# Fitting an antibody to an acidic face of HypC

This site on the hydrogenase assembly protein HypC poses a mixed chemical problem. A helix carries carboxylates beside exposed leucines, while a neighbouring strand offers backbone hydrogen bonds. A binder must cover the greasy surface without leaving polar groups stranded.

Target sequence: MCLAIPGRVLSINGEAGIVEFRGVKRKVVLTFVPEVKMGDYVLVHAGFAIQILDEEDAQETLRLLEELTSV

Starting antibody Fv: VH: QVQLVQSGAEVKKPGASVKVSCKGSGYYFASYYMHWVRQAPGQRLEWIGEIDLGDGTAKYNQKFKGRVTLTVDISASTAYMELSSLRSEDTAVYYCARGRGKPYPFGFRIWGQGTLVTVSS VL: DVVMTQSPLSLPVTPGEPASISCRSSQSLLSSYGITPLNWYLQKPGQSPQLLIYGASYRKSGVPDRFSGSGSGTDFTLKISRVEAEDVGVYYCMQESSLPVTFGQGTKVEIK

The predicted pose of the binder on its target:
């Protein structure tokens, strides 16, 4: 089961970008969210950004996922 | 600031239709589902349906299927709920509401202010 | 349809006292991503509903810590450790385990 995880877009290069997940940077495909801008939060599943989230939604989701996956 | 602003109150006769609008601002409108919920006076909240604002795909509570149509105008950041063949039982406050992320069942975080629809002869 | 049943339906409280609201589902709510899809809302007089608790037990950001949720399977509880005057209104549970989404009848909390 692969969770969808929020991350912050740090840079965009064509149809891909660098997304940060709690300090860890990953290359992510952005073709499903072409309107995305640097600094936006995206929900990432299987290396693809599938949704642009508002910041409150992203922060709440990250908090919850950290609780579920730590301890 | 994330907001949902709905159209004003409506008075309708039985058999008519009503179309309620819900304009979103402060977020990427098409990135979310929109839900519609109603509340008759003194009654519980009742889910009408949801629409994927990105592609216009809707799912309906079967109670309303055939009478309700959910649509979206992405360029206007506005979702619509149309209810036809109105009856007095359809008198209610109608809300639009937005969730937090498409795959996750984390409730409805943002609600419109509500639109009173009154159906009377 | 999953039927959500709340008790009590009316709950007069004295400020500073605890309150407890029960919600029972007609079938076990299936977890999604490890999250039980049971949510609690407060509707204050004249206002839209506002989300308090999601995932049975997770407080939405900005909700006071006097609110807590618990439960699993078919039985869920919302607790207010010390009721304040601003807590009056109607509390609803909601499930989104299966469509259609369904709400409880509501519990009207008011100051006696």
């Amino acid at each position: 089961m692969c969770l969808a995880i929020p991350g912050r877009v740090l840079s965009i290069n064509g149809e891909a970008g660098i997304v940060e997940f709690r300090g860890v940077k990953r290359k992510v495909v952005l073709t499903f969210v072409p309107e995305v801008k640097m600094g936006d939060y995206v929900l990432v599943h299987a290396g693809f950004a599938i949704q642009i989230l508002d910041e409150e939604d992203a922060q709440e989701t990250l908090r919850l996922l950290e609780e579920l996956t730590s301890v | 600031q994330v907001q949902l602003v709905q159209s004003g109150a409506e008075v309708k006769k039985p058999g008519a239709s009503v179309k309620v609008s819900c304009k979103g601002s402060g977020y990427y409108f098409a990135s979310y589902y929109m839900h519609w919920v109603r509340q008759a006076p003194g009654q519980r909240l009742e889910w009408i349906g949801e629409i994927d604002l990105g592609d216009g795909t809707a799912k309906y509570n079967q109670k309303f299927k055939g009478r309700v149509t959910l649509t979206v105008d992405i360029s206007a950041s506005t979702a619509y709920m149309e209810l036809s063949s109105l009856r007095s039982e359809d008198t209610a406050v109608y809300y639009c509401a937005r969730g937090r992320g498409k795959p996750y069942p984390f409730g409805f975080r943002i609600w419109g202010q509500g639109t009173l629809v009154t159906v009377s002869s | 349809d999953v039927v959500m049943t709340q008790s009590p339906l009316s709950l007069p409280v004295t400020p500073g006292e605890p309150a407890s609201i029960s919600c029972r589902s007609s079938q076990s709510l299936l977890s999604s991503y490890g999250i039980t899809p049971l949510n609690w809302y407060l509707q204050k007089p004249g206002q839209s509903p506002q989300l308090l608790i999601y995932g049975a037990s997770y407080r939405k950001s900005g909700v006071p810590d006097r609110f807590s949720g618990s439960g699993s399977g078919t039985d869920f509880t919302l607790k207010i450790s010390r009721v304040e005057a601003e807590d009056v209104g109607v509390y609803y549970c909601m499930q989104e385990s299966s469509l259609p989404v369904t709400f409880g009848q509501g519990t009207k909390v008011e100051i006696k």

All structures and binding outcomes here come from computation, not experiment. H: and L: mark the antibody's heavy and light chains, numbered sequentially along each, and unprefixed residues belong to the target. Each round mutates the incumbent, the best design so far.

## The helix face and its acids

Q: H:F106 rests against T61 and L64, and L:Y33 against L3. What does H:F106L/L:Y33N do?

A: Predicted affinity increases, making this the incumbent. Both smaller side chains only graze the target, while H:Y27 takes over the D40 hydrogen bond from H:Y28. The two rings seem dispensable, but the contacts do not explain the gain.

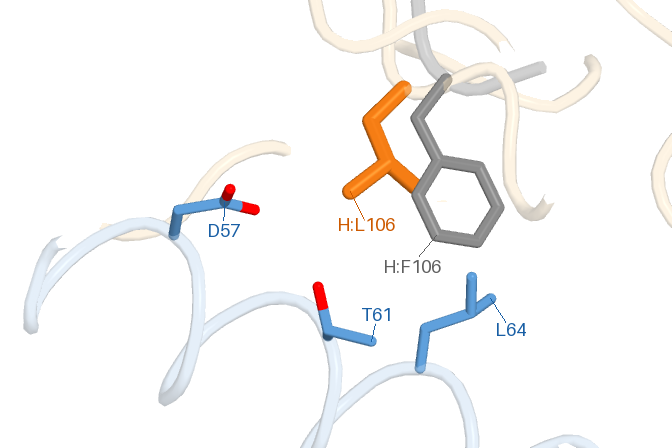
H:F106L near D57, T61 and L64, with the old side chain gray, the new orange and target residues blue. In every panel, a dashed line is a polar contact in that particular model; some don't hold up in repeat predictions, and the text doesn't count them.

Q: H:G101 and L:S31 lack steady contacts, and L:K60 brushes E56 and E60. How does H:G101S/L:S31G/L:K60R fare?

A: Predicted affinity decreases, so the incumbent stays. L:R60 forms a salt bridge with E56, but H:R100 loses its bridge to D57, which may outweigh that gain.

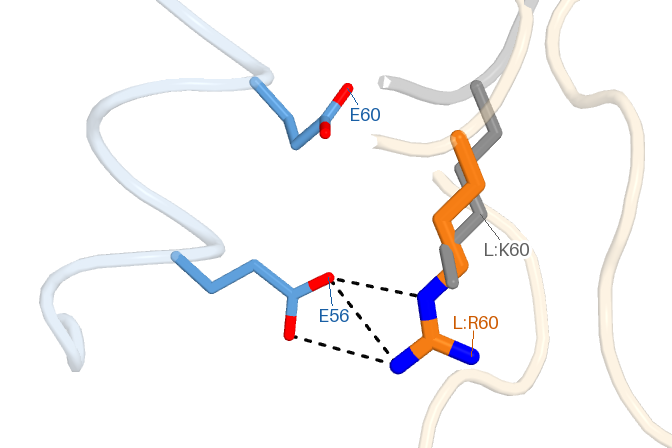
L:K60R beside E56 and E60.

Q: H:R100 bridges to D57 and touches L53 and T61, H:R109 pairs with E60, and L:Y58 lies against L64 and E67. What follows H:R100D/H:R109G/L:Y58F?

A: Predicted affinity decreases. The antibody docks differently, with H:D100 near E55 and bonding through its backbone to R8, and L:F58 against K37 and M38. Removing two positive charges while adding a negative one probably disfavors the acidic helix.

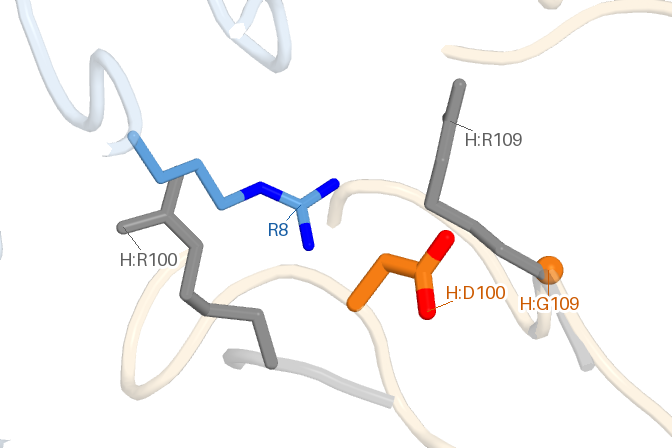
H:R100D/H:R109G with R8, the old binder laid onto the new pose.

## The strand edge and the heavy-chain loops

Q: H:S31 hydrogen-bonds to Q51 and I52, and H:Y32 to D54 and D57. H:Y104 bonds to the A4 backbone and touches T61 and L65. What comes of H:S31K/H:Y32L/H:Y104L?

A: Predicted affinity decreases sharply, and no reliable complex emerges. Losing three hydrogen-bonding hydroxyls is a plausible cause, though the mutations cannot be judged separately.

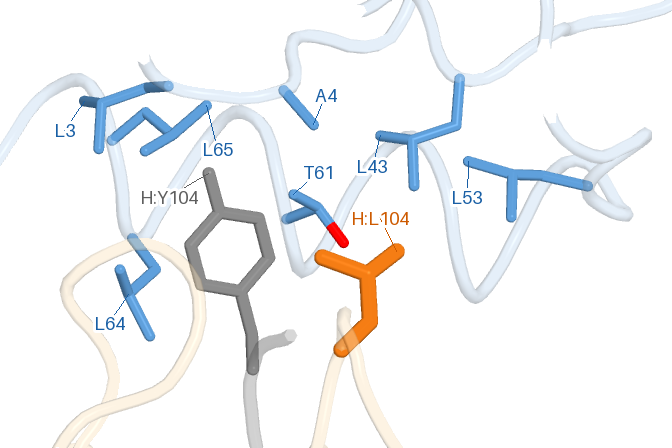
H:Y104L near A4, L43, T61 and L65.

Q: H:G101 has no steady partner, whereas H:R109 bridges to E60. What about H:G101S/H:R109G?

A: Predicted affinity increases, and both mutations carry forward. H:S101 skims L43 and Q51, H:G109 makes no lasting contact, and H:Y28 regains D40 from H:Y27. The lost bridge appears expendable, but the source of the gain is unclear. Both mutations appear in earlier unsuccessful combinations, so context matters.

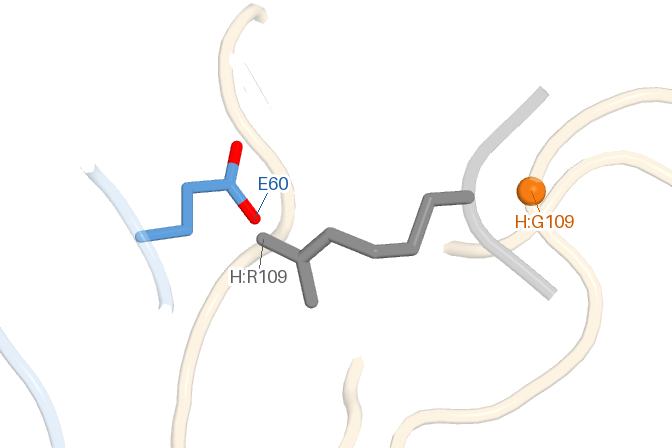
H:R109G beside E60.

Q: H:Y28 touches E35 and I52 and bonds to D40, while L:Y54 bonds to E60 and touches L64. How does H:Y28R/L:Y54N compare?

A: There is a large decrease in predicted affinity. H:R28 bridges to D40 but approaches the positive K37, L:N54 merely grazes L64, and H:R98 loses D57. Repulsion and lost aromatic packing may both contribute.

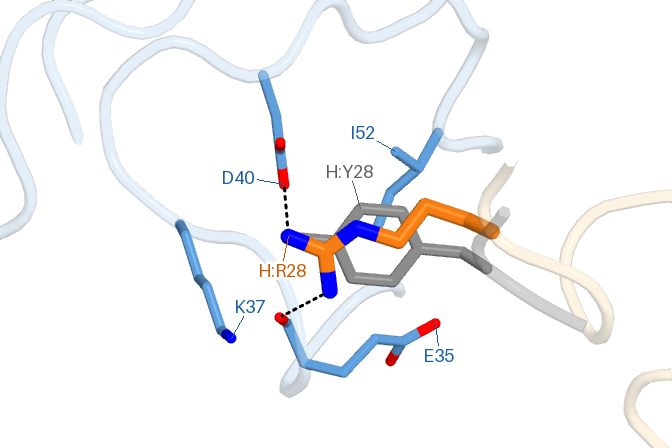
H:Y28R among E35, K37, D40 and I52.

Q: H:Y32 bonds to the D54 backbone, and L:K60 now bridges to E56 and E60. What happens with H:Y32A/L:K60G?

A: Predicted affinity decreases steeply, with no dependable docking. Neither short replacement can supply those side-chain interactions, so the pair probably removes support at two separate places.

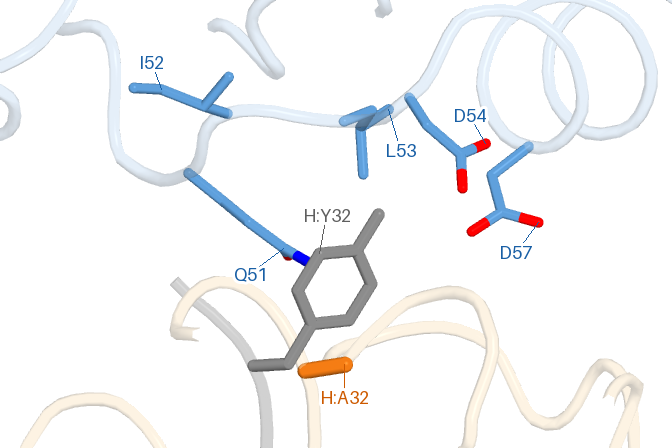
H:Y32A near Q51, I52, L53, D54 and D57.

Q: H:R98 pairs with D54 and D57, and H:Y104 contacts A4, T61 and L65. Where does H:R98N/H:Y104L lead?

A: It brings a large decrease in predicted affinity and an uncertain binding geometry. Asparagine lacks the charge for the aspartates, and leucine lacks the hydroxyl for the A4 backbone. Either loss could be responsible.

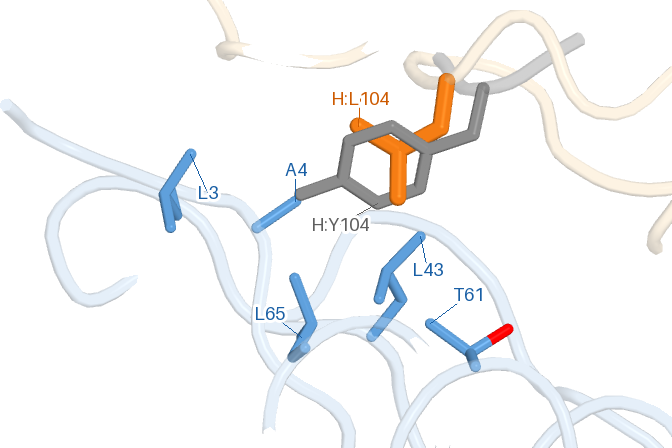
H:Y104L among L3, A4, L43, T61 and L65.

Q: H:S31 bonds to Q51 and I52, H:K102 holds Q51 through backbone bonding and packing, and H:Y104 reaches A4, T61 and L65. What does H:S31L/H:K102L/H:Y104L do?

A: Predicted affinity decreases greatly, and the antibody cannot be placed reliably. Leucines seem poor substitutes for these polar residues. Every variant containing H:Y104L loses its defined pose, which implicates that mutation without isolating it.

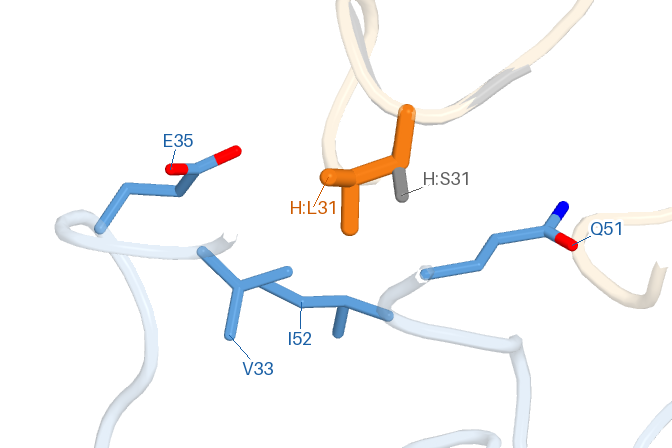
H:S31L near V33, E35, Q51 and I52, the variant laid onto the earlier design's pose.

## The flanks of the interface

Q: H:A30 and L:S31 have no steady partners, while L:K60 pairs with E56 and E60. How does H:A30G/L:S31G/L:K60R fare?

A: Predicted affinity increases, giving a new incumbent. L:R60 bridges only to E56, and neither glycine makes steady contact. Elsewhere, H:Y32 gains L53, H:R100 settles against E60, and H:S101 bonds to T61, suggesting subtle loop adjustment. The same light-chain mutations appear in the second round, but on a different background, so H:A30G cannot take sole credit.

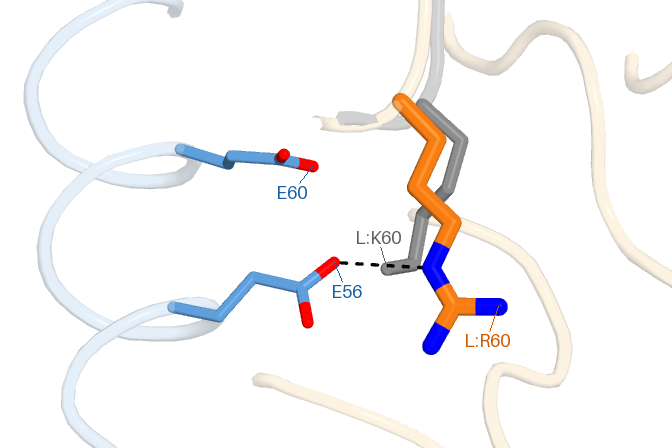
L:K60R with E56 and E60.

Q: H:S31 bonds to Q51 and the I52 backbone, and L:R59 brushes E60 and R63. What follows H:S31W/L:R59Q?

A: Predicted affinity decreases sharply. H:W31 adds contacts with V33 and E35, and the L:Q59 backbone bonds to R63. However, the I52 hydrogen bond disappears, as do those from H:R100 to Q51 and H:S101 to T61. The bulky ring may disturb a close fit along the strand.

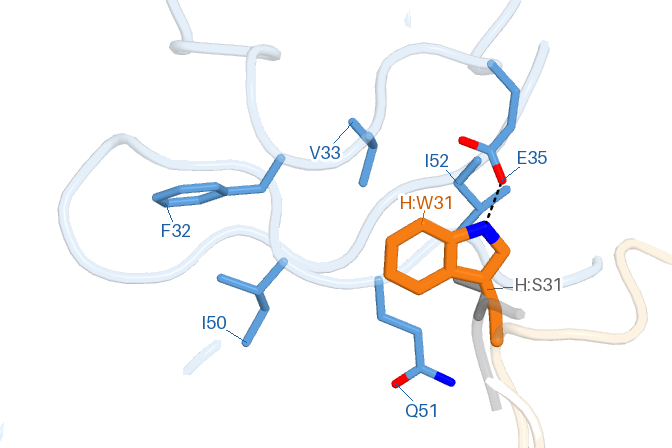
H:S31W near V33, E35, Q51 and I52.

Q: L:Y58 lies against L64 and hydrogen-bonds to E67, while L:S98 has no steady contact. What comes of L:Y58F/L:S98Q?

A: Predicted affinity is essentially unchanged, and the incumbent stays. L:F58 sits against R63, L64 and E67 without the hydrogen bond, suggesting that the ring matters more than its hydroxyl.

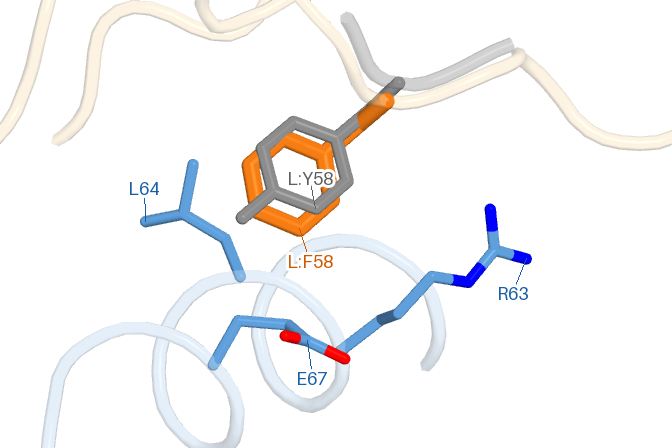
L:Y58F beside R63, L64 and E67.

## Where the strand meets the helix

Q: H:Y28 contacts E35, D40 and I52. H:R100 bridges to E56, D57 and E60, and its backbone bonds to Q51. What about H:Y28L/H:R100L?

A: A large decrease in predicted affinity results. H:L28 touches I52 and D54, while H:L100 retains only packing against D57. Losing the charge beside the acidic cluster is a likely cost, though the missing tyrosine may also matter.

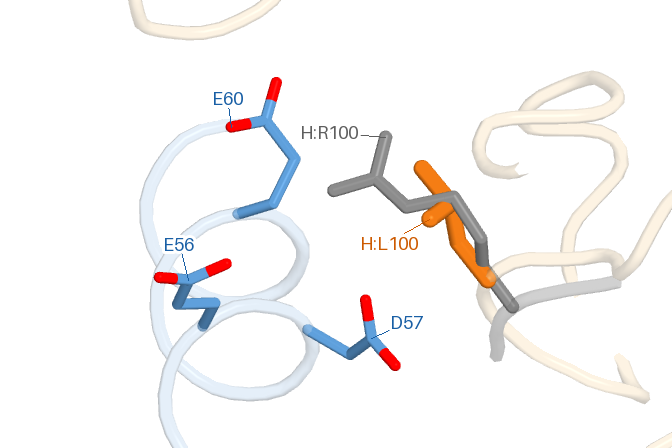
H:R100L facing E56, D57 and E60.

Q: H:R100 engages those acids, H:S101 bonds to T61, and H:K102 holds Q51. How does H:R100N/H:S101A/H:K102L compare?

A: Predicted affinity decreases greatly. H:N100 hydrogen-bonds to D57, H:A101 only skims Q51, H:L102 disengages, and H:P103 loses L43. A neutral hydrogen bond apparently cannot replace this loop's charged and polar network.

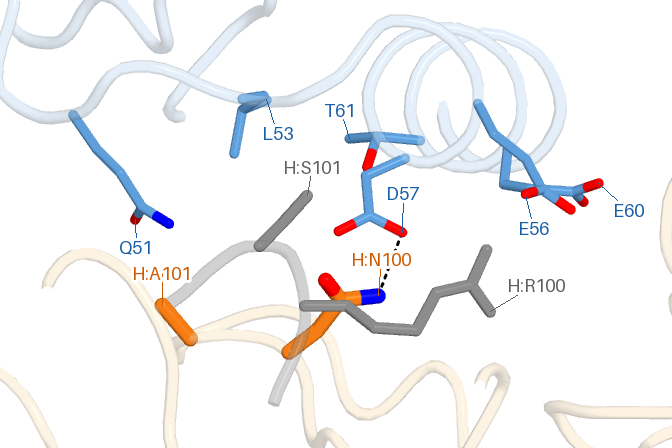
H:R100N/H:S101A near Q51, E56, D57, E60 and T61.

## The helix leucines and the light chain

Q: L:Y54 rests on E60, and L:Y58 on L64 and E67. What does L:Y54N/L:Y58D do?

A: Predicted affinity decreases steeply. L:N54 hardly reaches E60, L:D58 places a negative charge near E67, and H:R100 loses its E60 bridge. Since phenylalanine is tolerated at L:58, lost ring packing and repulsion are likelier causes than that position's missing hydroxyl.

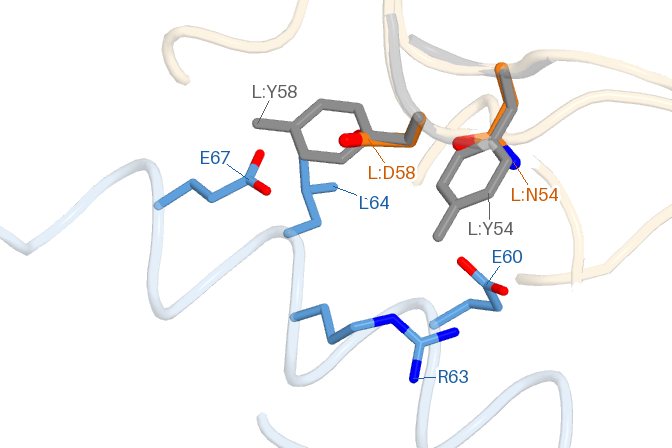
L:Y54N/L:Y58D along E60, R63, L64 and E67.

Q: H:S31 bonds to Q51 and I52, L:G34 grazes L68, and L:Y58 contacts L64 and E67. Where does H:S31L/L:G34Y/L:Y58R lead?

A: The decrease in predicted affinity is large, with no trustworthy pose. Crowding at the two small positions or loss of the L:58 ring could be responsible, but there are no contacts to confirm either.

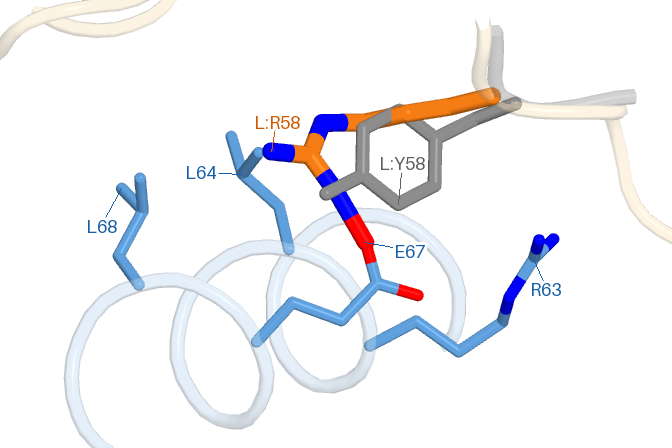
L:Y58R near R63, L64, E67 and L68.

Q: L:G34 lightly touches L68, and L:I35 covers L64 and L68. What happens with L:G34V/L:I35Q?

A: Predicted affinity decreases. L:V34 reaches both leucines, but L:Q35 keeps only L64, and heavy-chain contacts with L53, E60 and T61 loosen. Glutamine may suit this greasy patch poorly, or valine may shift the fit.

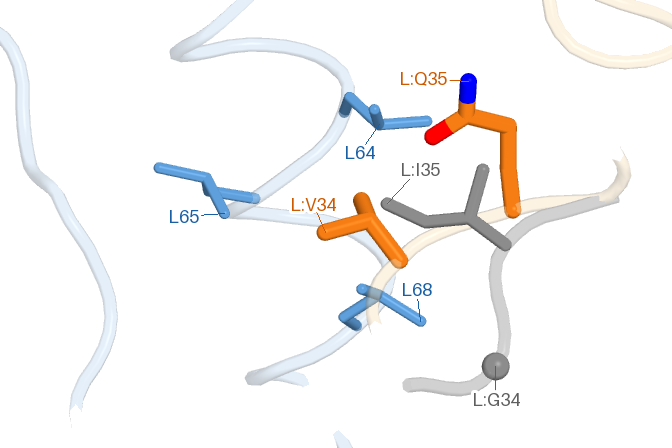
L:G34V/L:I35Q beside L64, L65 and L68.

## The whole interface

The best design comes from round ten and carries H:A30G/H:G101S/H:F106L/H:R109G/L:S31G/L:Y33N/L:K60R. Its predicted affinity is far above that of the start, and its interface is modelled with confidence.

Final sequence: VH: QVQLVQSGAEVKKPGASVKVSCKGSGYYFGSYYMHWVRQAPGQRLEWIGEIDLGDGTAKYNQKFKGRVTLTVDISASTAYMELSSLRSEDTAVYYCARGRSKPYPLGFGIWGQGTLVTVSS VL: DVVMTQSPLSLPVTPGEPASISCRSSQSLLGSNGITPLNWYLQKPGQSPQLLIYGASYRRSGVPDRFSGSGSGTDFTLKISRVEAEDVGVYYCMQESSLPVTFGQGTKVEIK

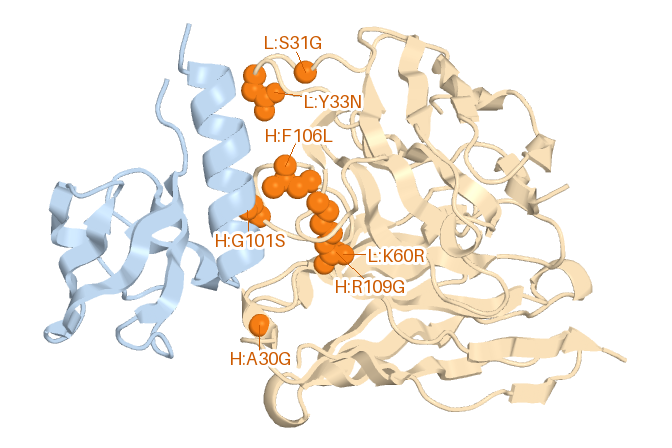
The final complex, with the target pale blue, the binder pale orange and side chains that differ from the start as orange spheres.

The predictions favor positive charge placed directly against the acids: H:R98 at D54 and D57, H:R100 at E56, D57 and E60, and L:R60 at E56. Not every salt bridge is needed, as the removal of H:R109 suggests.

They also favor small hydrogen-bonding residues at H:31 and H:101, and tyrosines that both pack and bond: H:Y28 at D40, H:Y32 at D54 and D57, and H:Y104 at the A4 backbone. Along the helix, they prefer L:Y54, an aromatic ring at L:58, and a hydrophobic L:I35 over L64 and L68.

Because the mutations come in groups, these assignments remain inferences. The predictions argue against bulk at H:31, like charges facing K37 or E67, neutralizing H:R98 or H:R100, and replacing these tyrosines with smaller, nonaromatic side chains.